A lone aspartate on one of the target's strands supplied the only salt bridge to the starting nanobody, at a site otherwise rich in nonpolar side chains. The target was a DUF4440 domain-containing protein from Actinomycetes. All structures and gains or losses in binding were computed, with no measurement to confirm them.

Target sequence: MIAADRRFFEALLAADRAALDALLAPEFLIVDVAAGDVTGRAEFLQFVSDRIVRFTRIDQFSDEAVVRRFGATAIIVGRTAMEFGLPDGPQVTAASRYTHVFVSSEEDWHLVSAQGTAIAAS

Starting nanobody: QVQLVESGGGLVQAGGSLRLSCAASGSIGPMSVMGWYRQAPGKQRELVAAIAGRSYTMYADSVKGRFTLSRDNAKNTVYLQMNSLKPEDTAVYYCNVQGSNSYWGQGTQVTVSS

Modelled complex:
């Protein structure tokens, strides 16, 4: 589970659609931190493929992660600090506390749901 | 197919304010990047401000602290509040939506007199 969560952020940093395609469950949903919009698997993968936004740094604080497992379902509560923006433009620094939900299929963990809460700067 | 309708440009004295709006007709995804670019005569078009989703705003250094970008996803509309305007802000301002395709408005003139 923690390794799958790490792979998710590594794939975002690398803009690796194929890695995300393998990791995301068919039912994957992601909830926008601020607006609460729900984005599905296909649109999220297209966003990664379009590379309009590039992640330049993702710090994952794995030693702080809280993991709870309920049979074939796992919940990870973690923290990130990220830098991202337009390729030749200004960058945004963002921090969040997130919840990721994974389901197990044949010993592999797939990300089903992602949501975060923004952590305000100082 | 997306069409962008810009409004709010005009002539204003230095130190004044203007509010630009850009309404998108058609379907844009919540992951799209919307924003404003500007082009002064003889210069390349440059980013002014962009918002990814509803919350991650990015600003050119020259406008930070003076301009505020916001997005109303329910109306597919972005707003650029421009305060403390300077003559160097004089340009044609273009709305932009970037996703799988890139769409541009026709531009709205902003003129800041000294």
């Amino acid at each position: 589970m923690i390794a799958a969560d790490r792979r998710f952020f590594e794939a975002l940093l690398a803009a690796d659609r194929a890695a995300l395609d393998a990791l995301l469950a068919p039912e994957f949903l992601i909830v926008d931190v601020a607006a609460g919009d729900v984005t599905g698997r296909a649109e999220f993968l297209q966003f990664v493929s379009d590379r309009i936004v590039r992640f330049t740094r993702i710090d994952q604080f794995s030693d702080e992660a809280v993991v709870r497992r309920f049979g074939a379902t796992a919940i990870i509560v973690g923290r990130t600090a990220m830098e991202f923006g337009l390729p030749d433009g200004p960058q945004v620094t963002a921090a969040s506390r997130y919840t990721h939900v994974f389901v197990s299929s044949e010993e592999d963990w797939h990300l089903v749901s992602a949501q975060g809460t923004a952590i305000a700067a100082s | 197919q997306v069409q962008l309708v810009e409004s709010g440009g005009g002539l204003v004295q230095a130190g004044g304010s203007l509010r630009l709006s850009c309404a998108a007709s058609g379907s844009i995804g919540p992951m799209s990047v919307m924003g404003w670019y500007r082009q002064a005569p003889g210069k390349q078009r440059e980013l002014v401000a962009a918002i990814a989703g509803r919350s991650y705003t990015m600003y050119a250094d020259s406008v930070k602290g003076r301009f505020t970008l916001s997005r109303d996803n329910a109306k597919n509309t972005v707003y650029l509040q421009m305060n403390s305007l300077k003559p160097e802000d004089t340009a044609v301002y273009y709305c932009n939506v970037q996703g799988s395709n890139s769409y541009w408005g026709q531009g709205t003139q902003v003129t800041v007199s000294s």

Residues are numbered sequentially along each chain, without an antibody numbering scheme. Each design was compared with the parent sequence, the best one up to that point.

## Design 1: M58L

The M58L variant was predicted to bind far more weakly than the parent sequence. In CDR2, Met58 had rested against the target's Gly85, Leu86, Pro90 and Val92. Leucine is shorter and branched and may have fitted less readily, but the variant could not be placed reliably enough to tell. Methionine stayed.

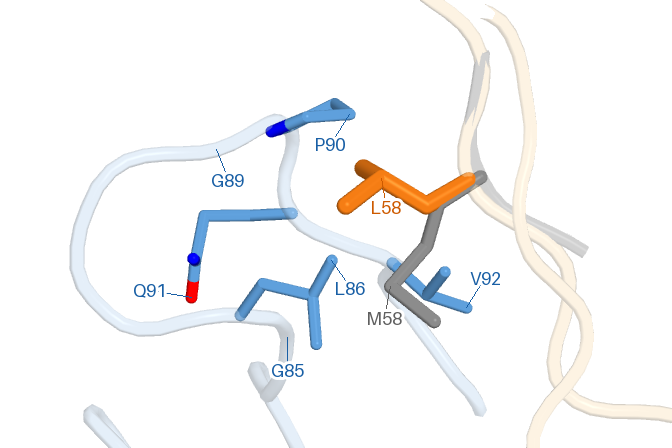
M58L is overlaid on the earlier pose near target Gly85, Leu86, Pro90 and Val92, with the old side chain gray, the new one orange and the target's residues blue. Here and below, any dashes link polar atoms that lie close in one sampled model; the description keeps to bonds found in a majority of the models.

## Design 2: R54M

With R54M in place, the target was modelled as less well engaged. Arg54 in CDR2 had touched the target's Ala35 and formed the salt bridge with Asp37. No dependable pose emerged, though losing the positive charge was a plausible cause. Arginine was retained.

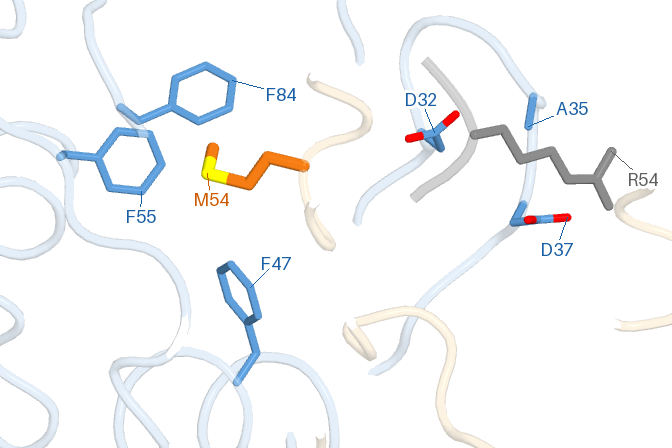
R54M is overlaid on the earlier pose near target Asp32, Ala35 and Asp37.

## Design 3: P30R and R54A

In the variant combining P30R and R54A, predicted recognition of the target was essentially intact. Ala54 touched only the target's Ala35. In CDR1, where Pro30 had lain against the target's Asp37 and Glu43, Arg30 took over the Asp37 salt bridge and made a backbone hydrogen bond with Glu43. This suggested that either loop could supply the charge. Neither substitution was adopted.

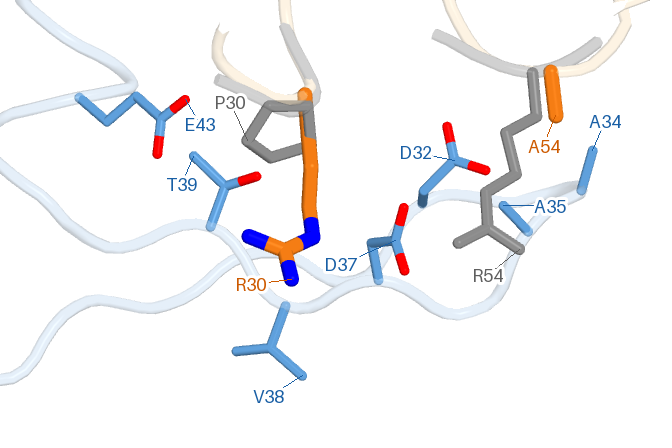
P30R and R54A are shown with target Ala35, Asp37 and Glu43.

## Design 4: A52I

A52I enhanced predicted binding. Ala52 in CDR2 had only grazed the target's Val53, whereas isoleucine packed against both Val53 and Phe84. The larger side chain probably buried more nonpolar surface, outweighing Met58's lost contact with target Gly85. This became the parent sequence.

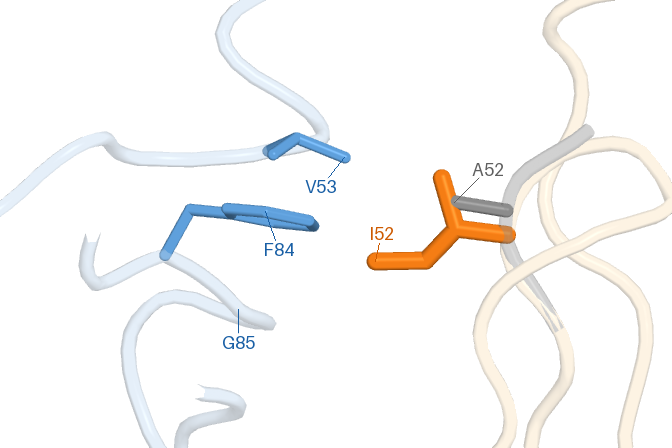
A52I is shown with target Val53, Phe84 and Gly85.

## Design 5: Y56I and G99Y

Binding of the Y56I and G99Y variant was computed to be roughly on par with the parent sequence. Tyr56 in CDR2 had spanned the target's Phe84, Val92 and Ala94, but isoleucine reached only Phe84. In CDR3, Tyr99 brushed target Glu43 and Ile52, little more than glycine had done at Asp50 and Ile52.

Elsewhere, binder Met31 gained packing and a backbone hydrogen bond with target Glu43, while binder Ser100 lost a hydrogen bond to Asp50. Gains and losses may have cancelled, and the pair was not kept.

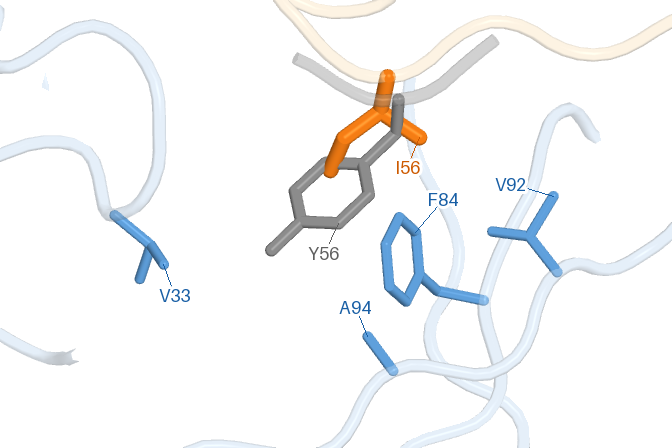
Y56I is shown with target Phe84, Val92 and Ala94.

## Design 6: Y56S

Carrying Y56S, the nanobody was expected to engage the target less well. Serine still touched the target's Phe84 but fell short of Val92 and Ala94, and neighboring Ser55 lost a hydrogen bond to target Asp32. A hydroxyl alone apparently could not replace the ring, so tyrosine remained.

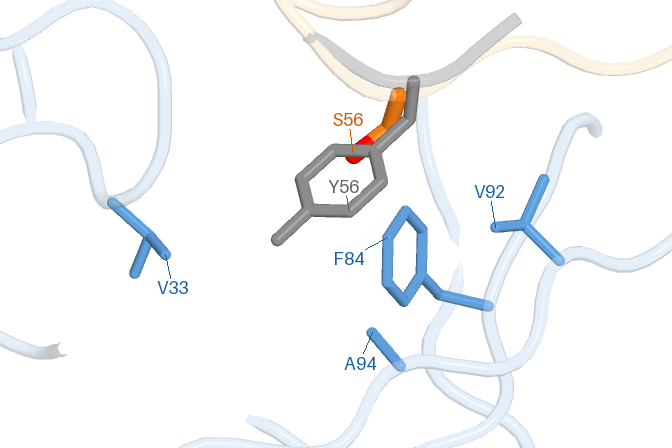
Y56S is shown with target Phe84, Val92 and Ala94.

## Design 7: G53F

In the G53F variant, predicted recognition was far better. Gly53 in CDR2 had made no consistent contact, while phenylalanine settled against the target's Phe47, Phe55 and Phe84. The ring likely filled vacant space among these aromatic side chains, easily offsetting the loss of binder Ser55's hydrogen bond to Asp32. G53F joined A52I in the parent sequence.

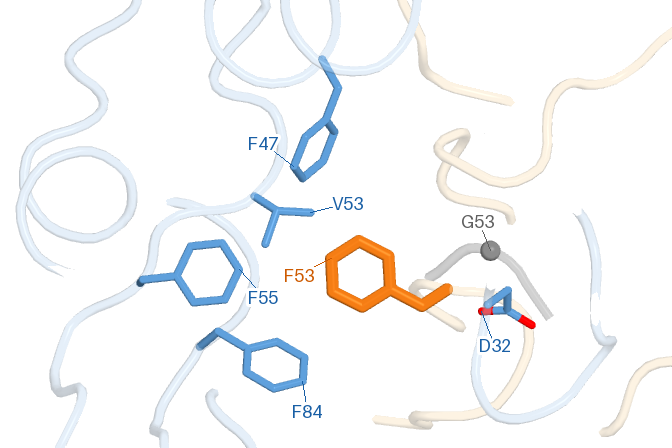
G53F is shown with target Phe47, Phe55 and Phe84.

## Design 8: Y59F

Y59F left computed binding about unchanged. Either ring at this CDR2 position only skimmed the target's Pro90, so the hydroxyl seemed to contribute little. The substitution was not carried forward.

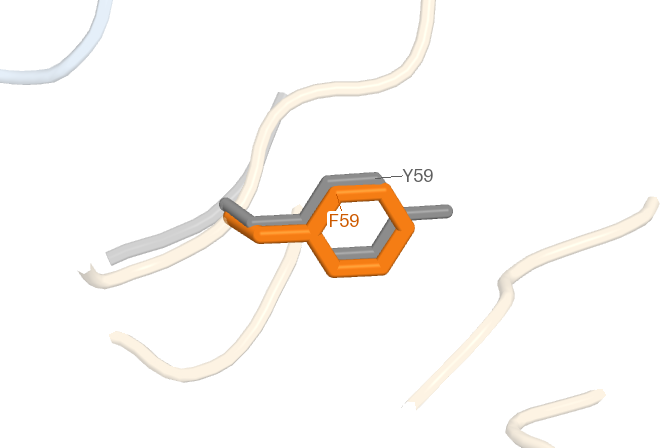
Y59F is shown with no target residue near enough to be drawn.

## Design 9: Y56L

The Y56L variant had weaker predicted binding than the parent sequence. Leucine kept the target's Phe84 and picked up Ala34, but gave up Val92 and Ala94. Binder Phe53 also lost touch with target Phe55, and Arg54 with Ala35. Nonpolar character without tyrosine's reach appeared insufficient, and leucine was dropped.

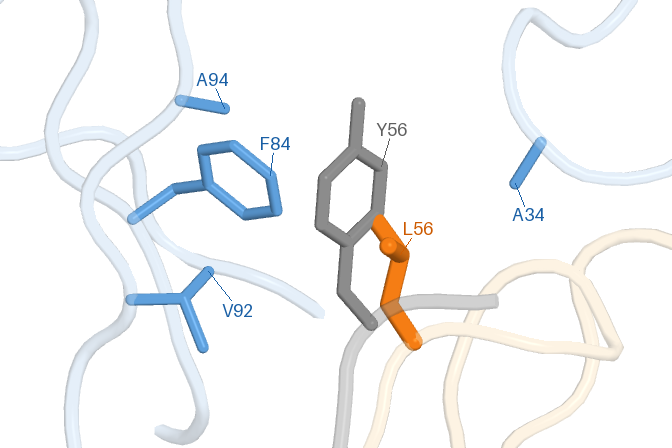
Y56L is shown with target Ala34, Phe84, Val92 and Ala94.

## Design 10: Y56M

With Y56M, modelled engagement of the target was worse. Despite its length, methionine held only Phe84 of the target residues that tyrosine had covered. This pointed to the value of a broad, flat ring, and Tyr56 was kept.

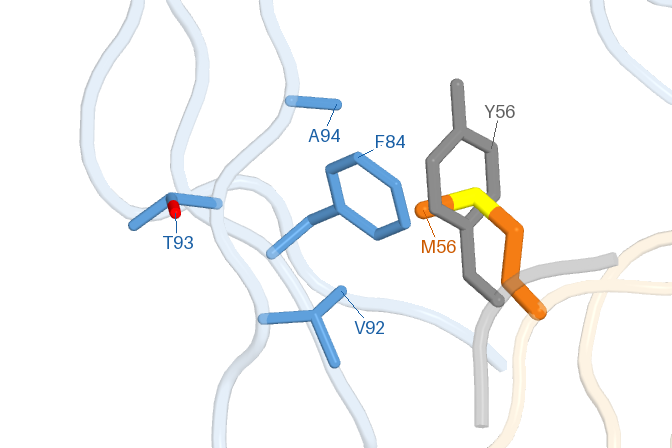
Y56M is shown with target Phe84, Val92 and Ala94.

## Design 11: V33Y

Recognition by the V33Y variant was predicted to be poorer. Tyrosine at this CDR1 position met the same target residues as valine, Ile52 and Leu86, and binder Phe53 gained a contact with target Val53. The contacts did not explain the decline, though crowding was possible. Valine stayed.

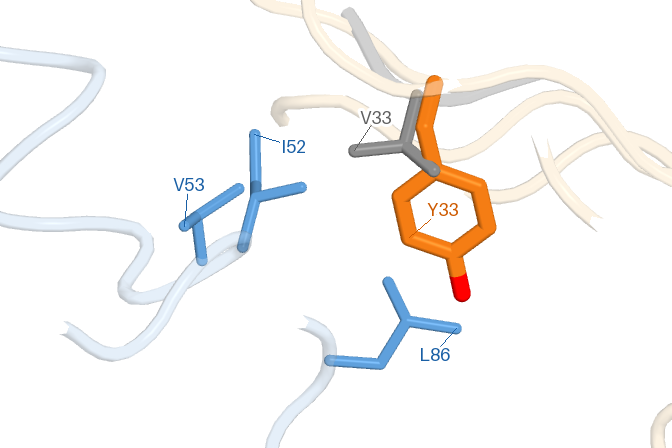
V33Y is shown with target Ile52, Val53 and Leu86.

## Design 12: R54P and S55F

Together, R54P and S55F greatly diminished predicted binding. The pose shifted, with Pro54 meeting the target's Phe44 and Phe47 in place of Ala35 and Asp37. Ser55 had scarcely touched target Ala34, whereas the new phenylalanine lay against target Ile30, Phe47 and Phe55.

The salt bridge disappeared, as did the packing of binder Pro30 on Asp37 and Met31 on Thr39 and Phe47. The new nonpolar contacts apparently could not repay these losses. Neither substitution could be blamed separately, and both were discarded.

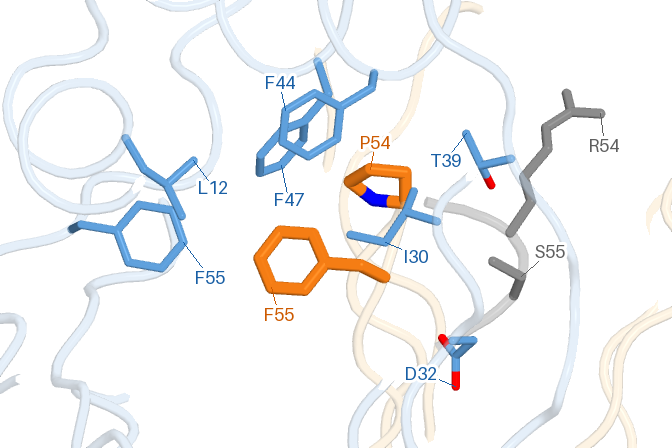
R54P and S55F are shown near target Ile30, Phe44, Phe47 and Phe55, with the old binder overlaid on the new pose.

## Design 13: Y56V and Y59L

The variant bearing Y56V and Y59L was computed to bind more weakly than the parent sequence. Val56 retained only the target's Phe84, while Leu59, like tyrosine, hardly met Pro90. Binder Phe53 and Arg54 lost their contacts with target Phe55 and Ala35, respectively. The resemblance to Y56L suggested position 56 as the cause, without isolating it. The pair was set aside.

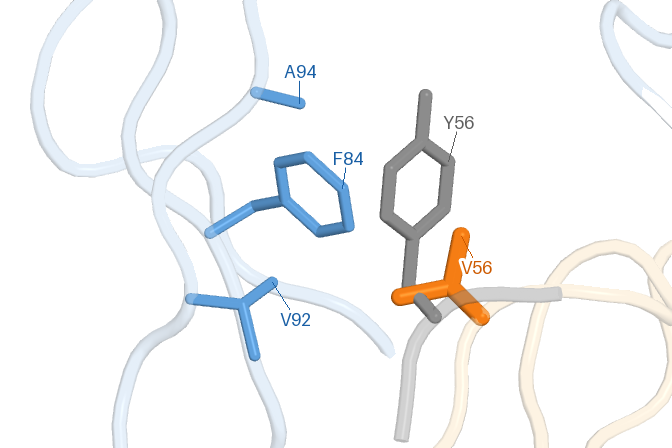
Y56V is shown with target Phe84, Val92 and Ala94.

## Design 14: V33F

With V33F in place, predicted engagement was far worse. Phenylalanine kept valine's contacts with target Ile52 and Leu86, while binder Phe53 gained target Val53 and Met58 lost Gly85. These small changes did not account for so large a drop. Since tyrosine had also fared poorly, ring bulk was the likely problem, and valine remained.

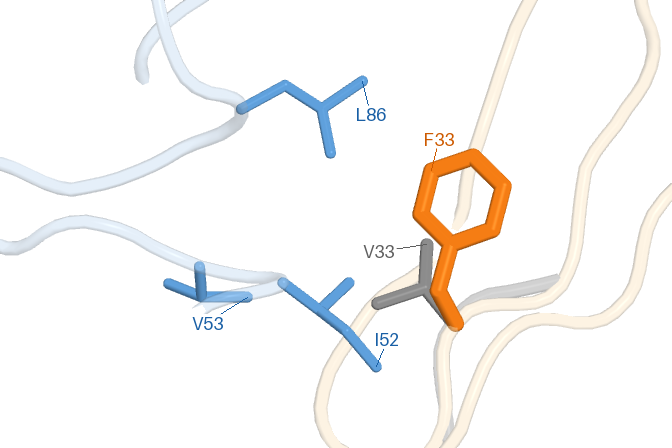
V33F is shown with target Ile52, Val53 and Leu86.

## Design 15: G29S and M58L

In the variant with G29S and M58L, computed recognition was better. Gly29 in CDR1 had been at the fringe of the target's Glu43, and serine formed a hydrogen bond with it. Leu58 kept target Leu86, Pro90 and Val92 and exchanged Gly85 for Gln91.

M58L alone had fared much worse in the starting nanobody, so its effect seemed to depend on context, whether Ser29 or the earlier CDR2 substitutions. Credit could not be divided, and both entered the parent sequence.

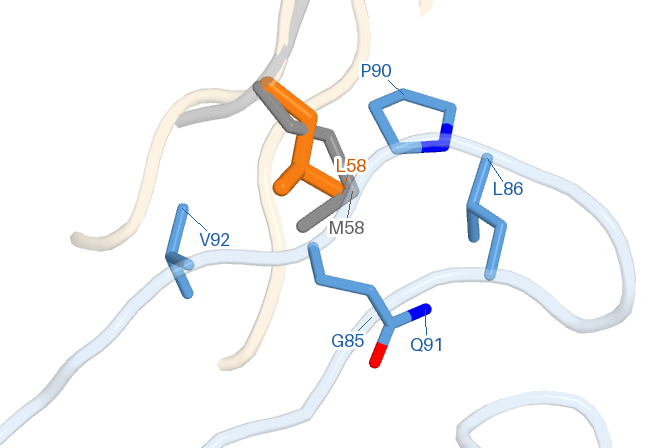
M58L is shown with target Gly85, Leu86, Pro90, Gln91 and Val92.

## Design 16: Y56L

Y56L reduced the predicted binding of the updated parent sequence. Leucine touched the target's Phe84 but again missed Val92 and Ala94, and binder Ile52 lost contact with target Gly85. The preference for tyrosine thus held in a second background, and it was retained.

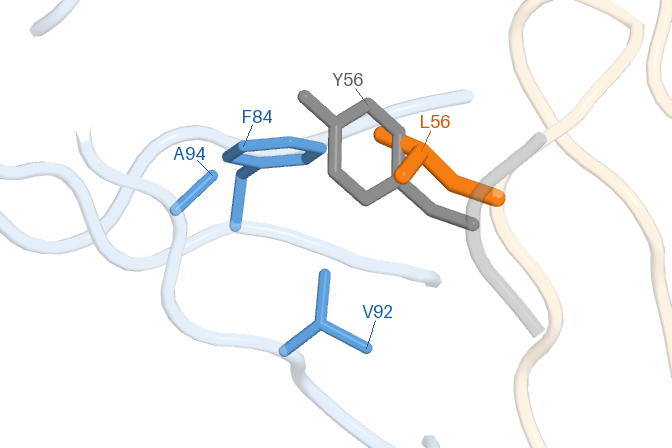
Y56L is shown with target Phe84, Val92 and Ala94.

## The resulting nanobody

The best sequence was design 15, carrying G29S, A52I, G53F and M58L. It had a confidently modelled interface and was predicted to bind far better than the starting nanobody.

Final sequence: QVQLVESGGGLVQAGGSLRLSCAASGSISPMSVMGWYRQAPGKQRELVAAIIFRSYTLYADSVKGRFTLSRDNAKNTVYLQMNSLKPEDTAVYYCNVQGSNSYWGQGTQVTVSS

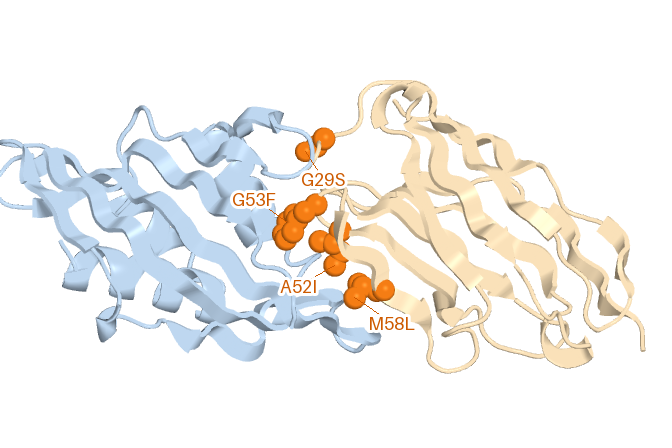
The whole final complex is shown with the target pale blue, the binder pale orange and the side chains that differ from the start as orange spheres.

## What the predictions favored

The predictions favored nonpolar packing from CDR2 around the target's Phe84. Binder position 53 did best with phenylalanine among target Phe47, Phe55 and Phe84, and position 52 with isoleucine against Val53 and Phe84. Tyrosine at binder position 56 extended this surface to Val92 and Ala94. Leucine at 58 covered the target's Leu86 to Val92 stretch, but was favored only alongside the other substitutions.

Around this core, the models favored a positive charge facing target Asp37, supplied by Arg54 or possibly by arginine at position 30. Binder Ser29 and Ser100 provided hydrogen bonds to target Glu43 and Asp50, though neither was tested alone. Binder position 59 appeared to matter little.

The changes to avoid were aromatic rings in place of the compact binder Val33, leaving target Asp37 without a charged partner, and the pose-shifting R54P and S55F pair. Nonaromatic replacements for Tyr56 were also disfavored, with only isoleucine, accompanied by G99Y, breaking even.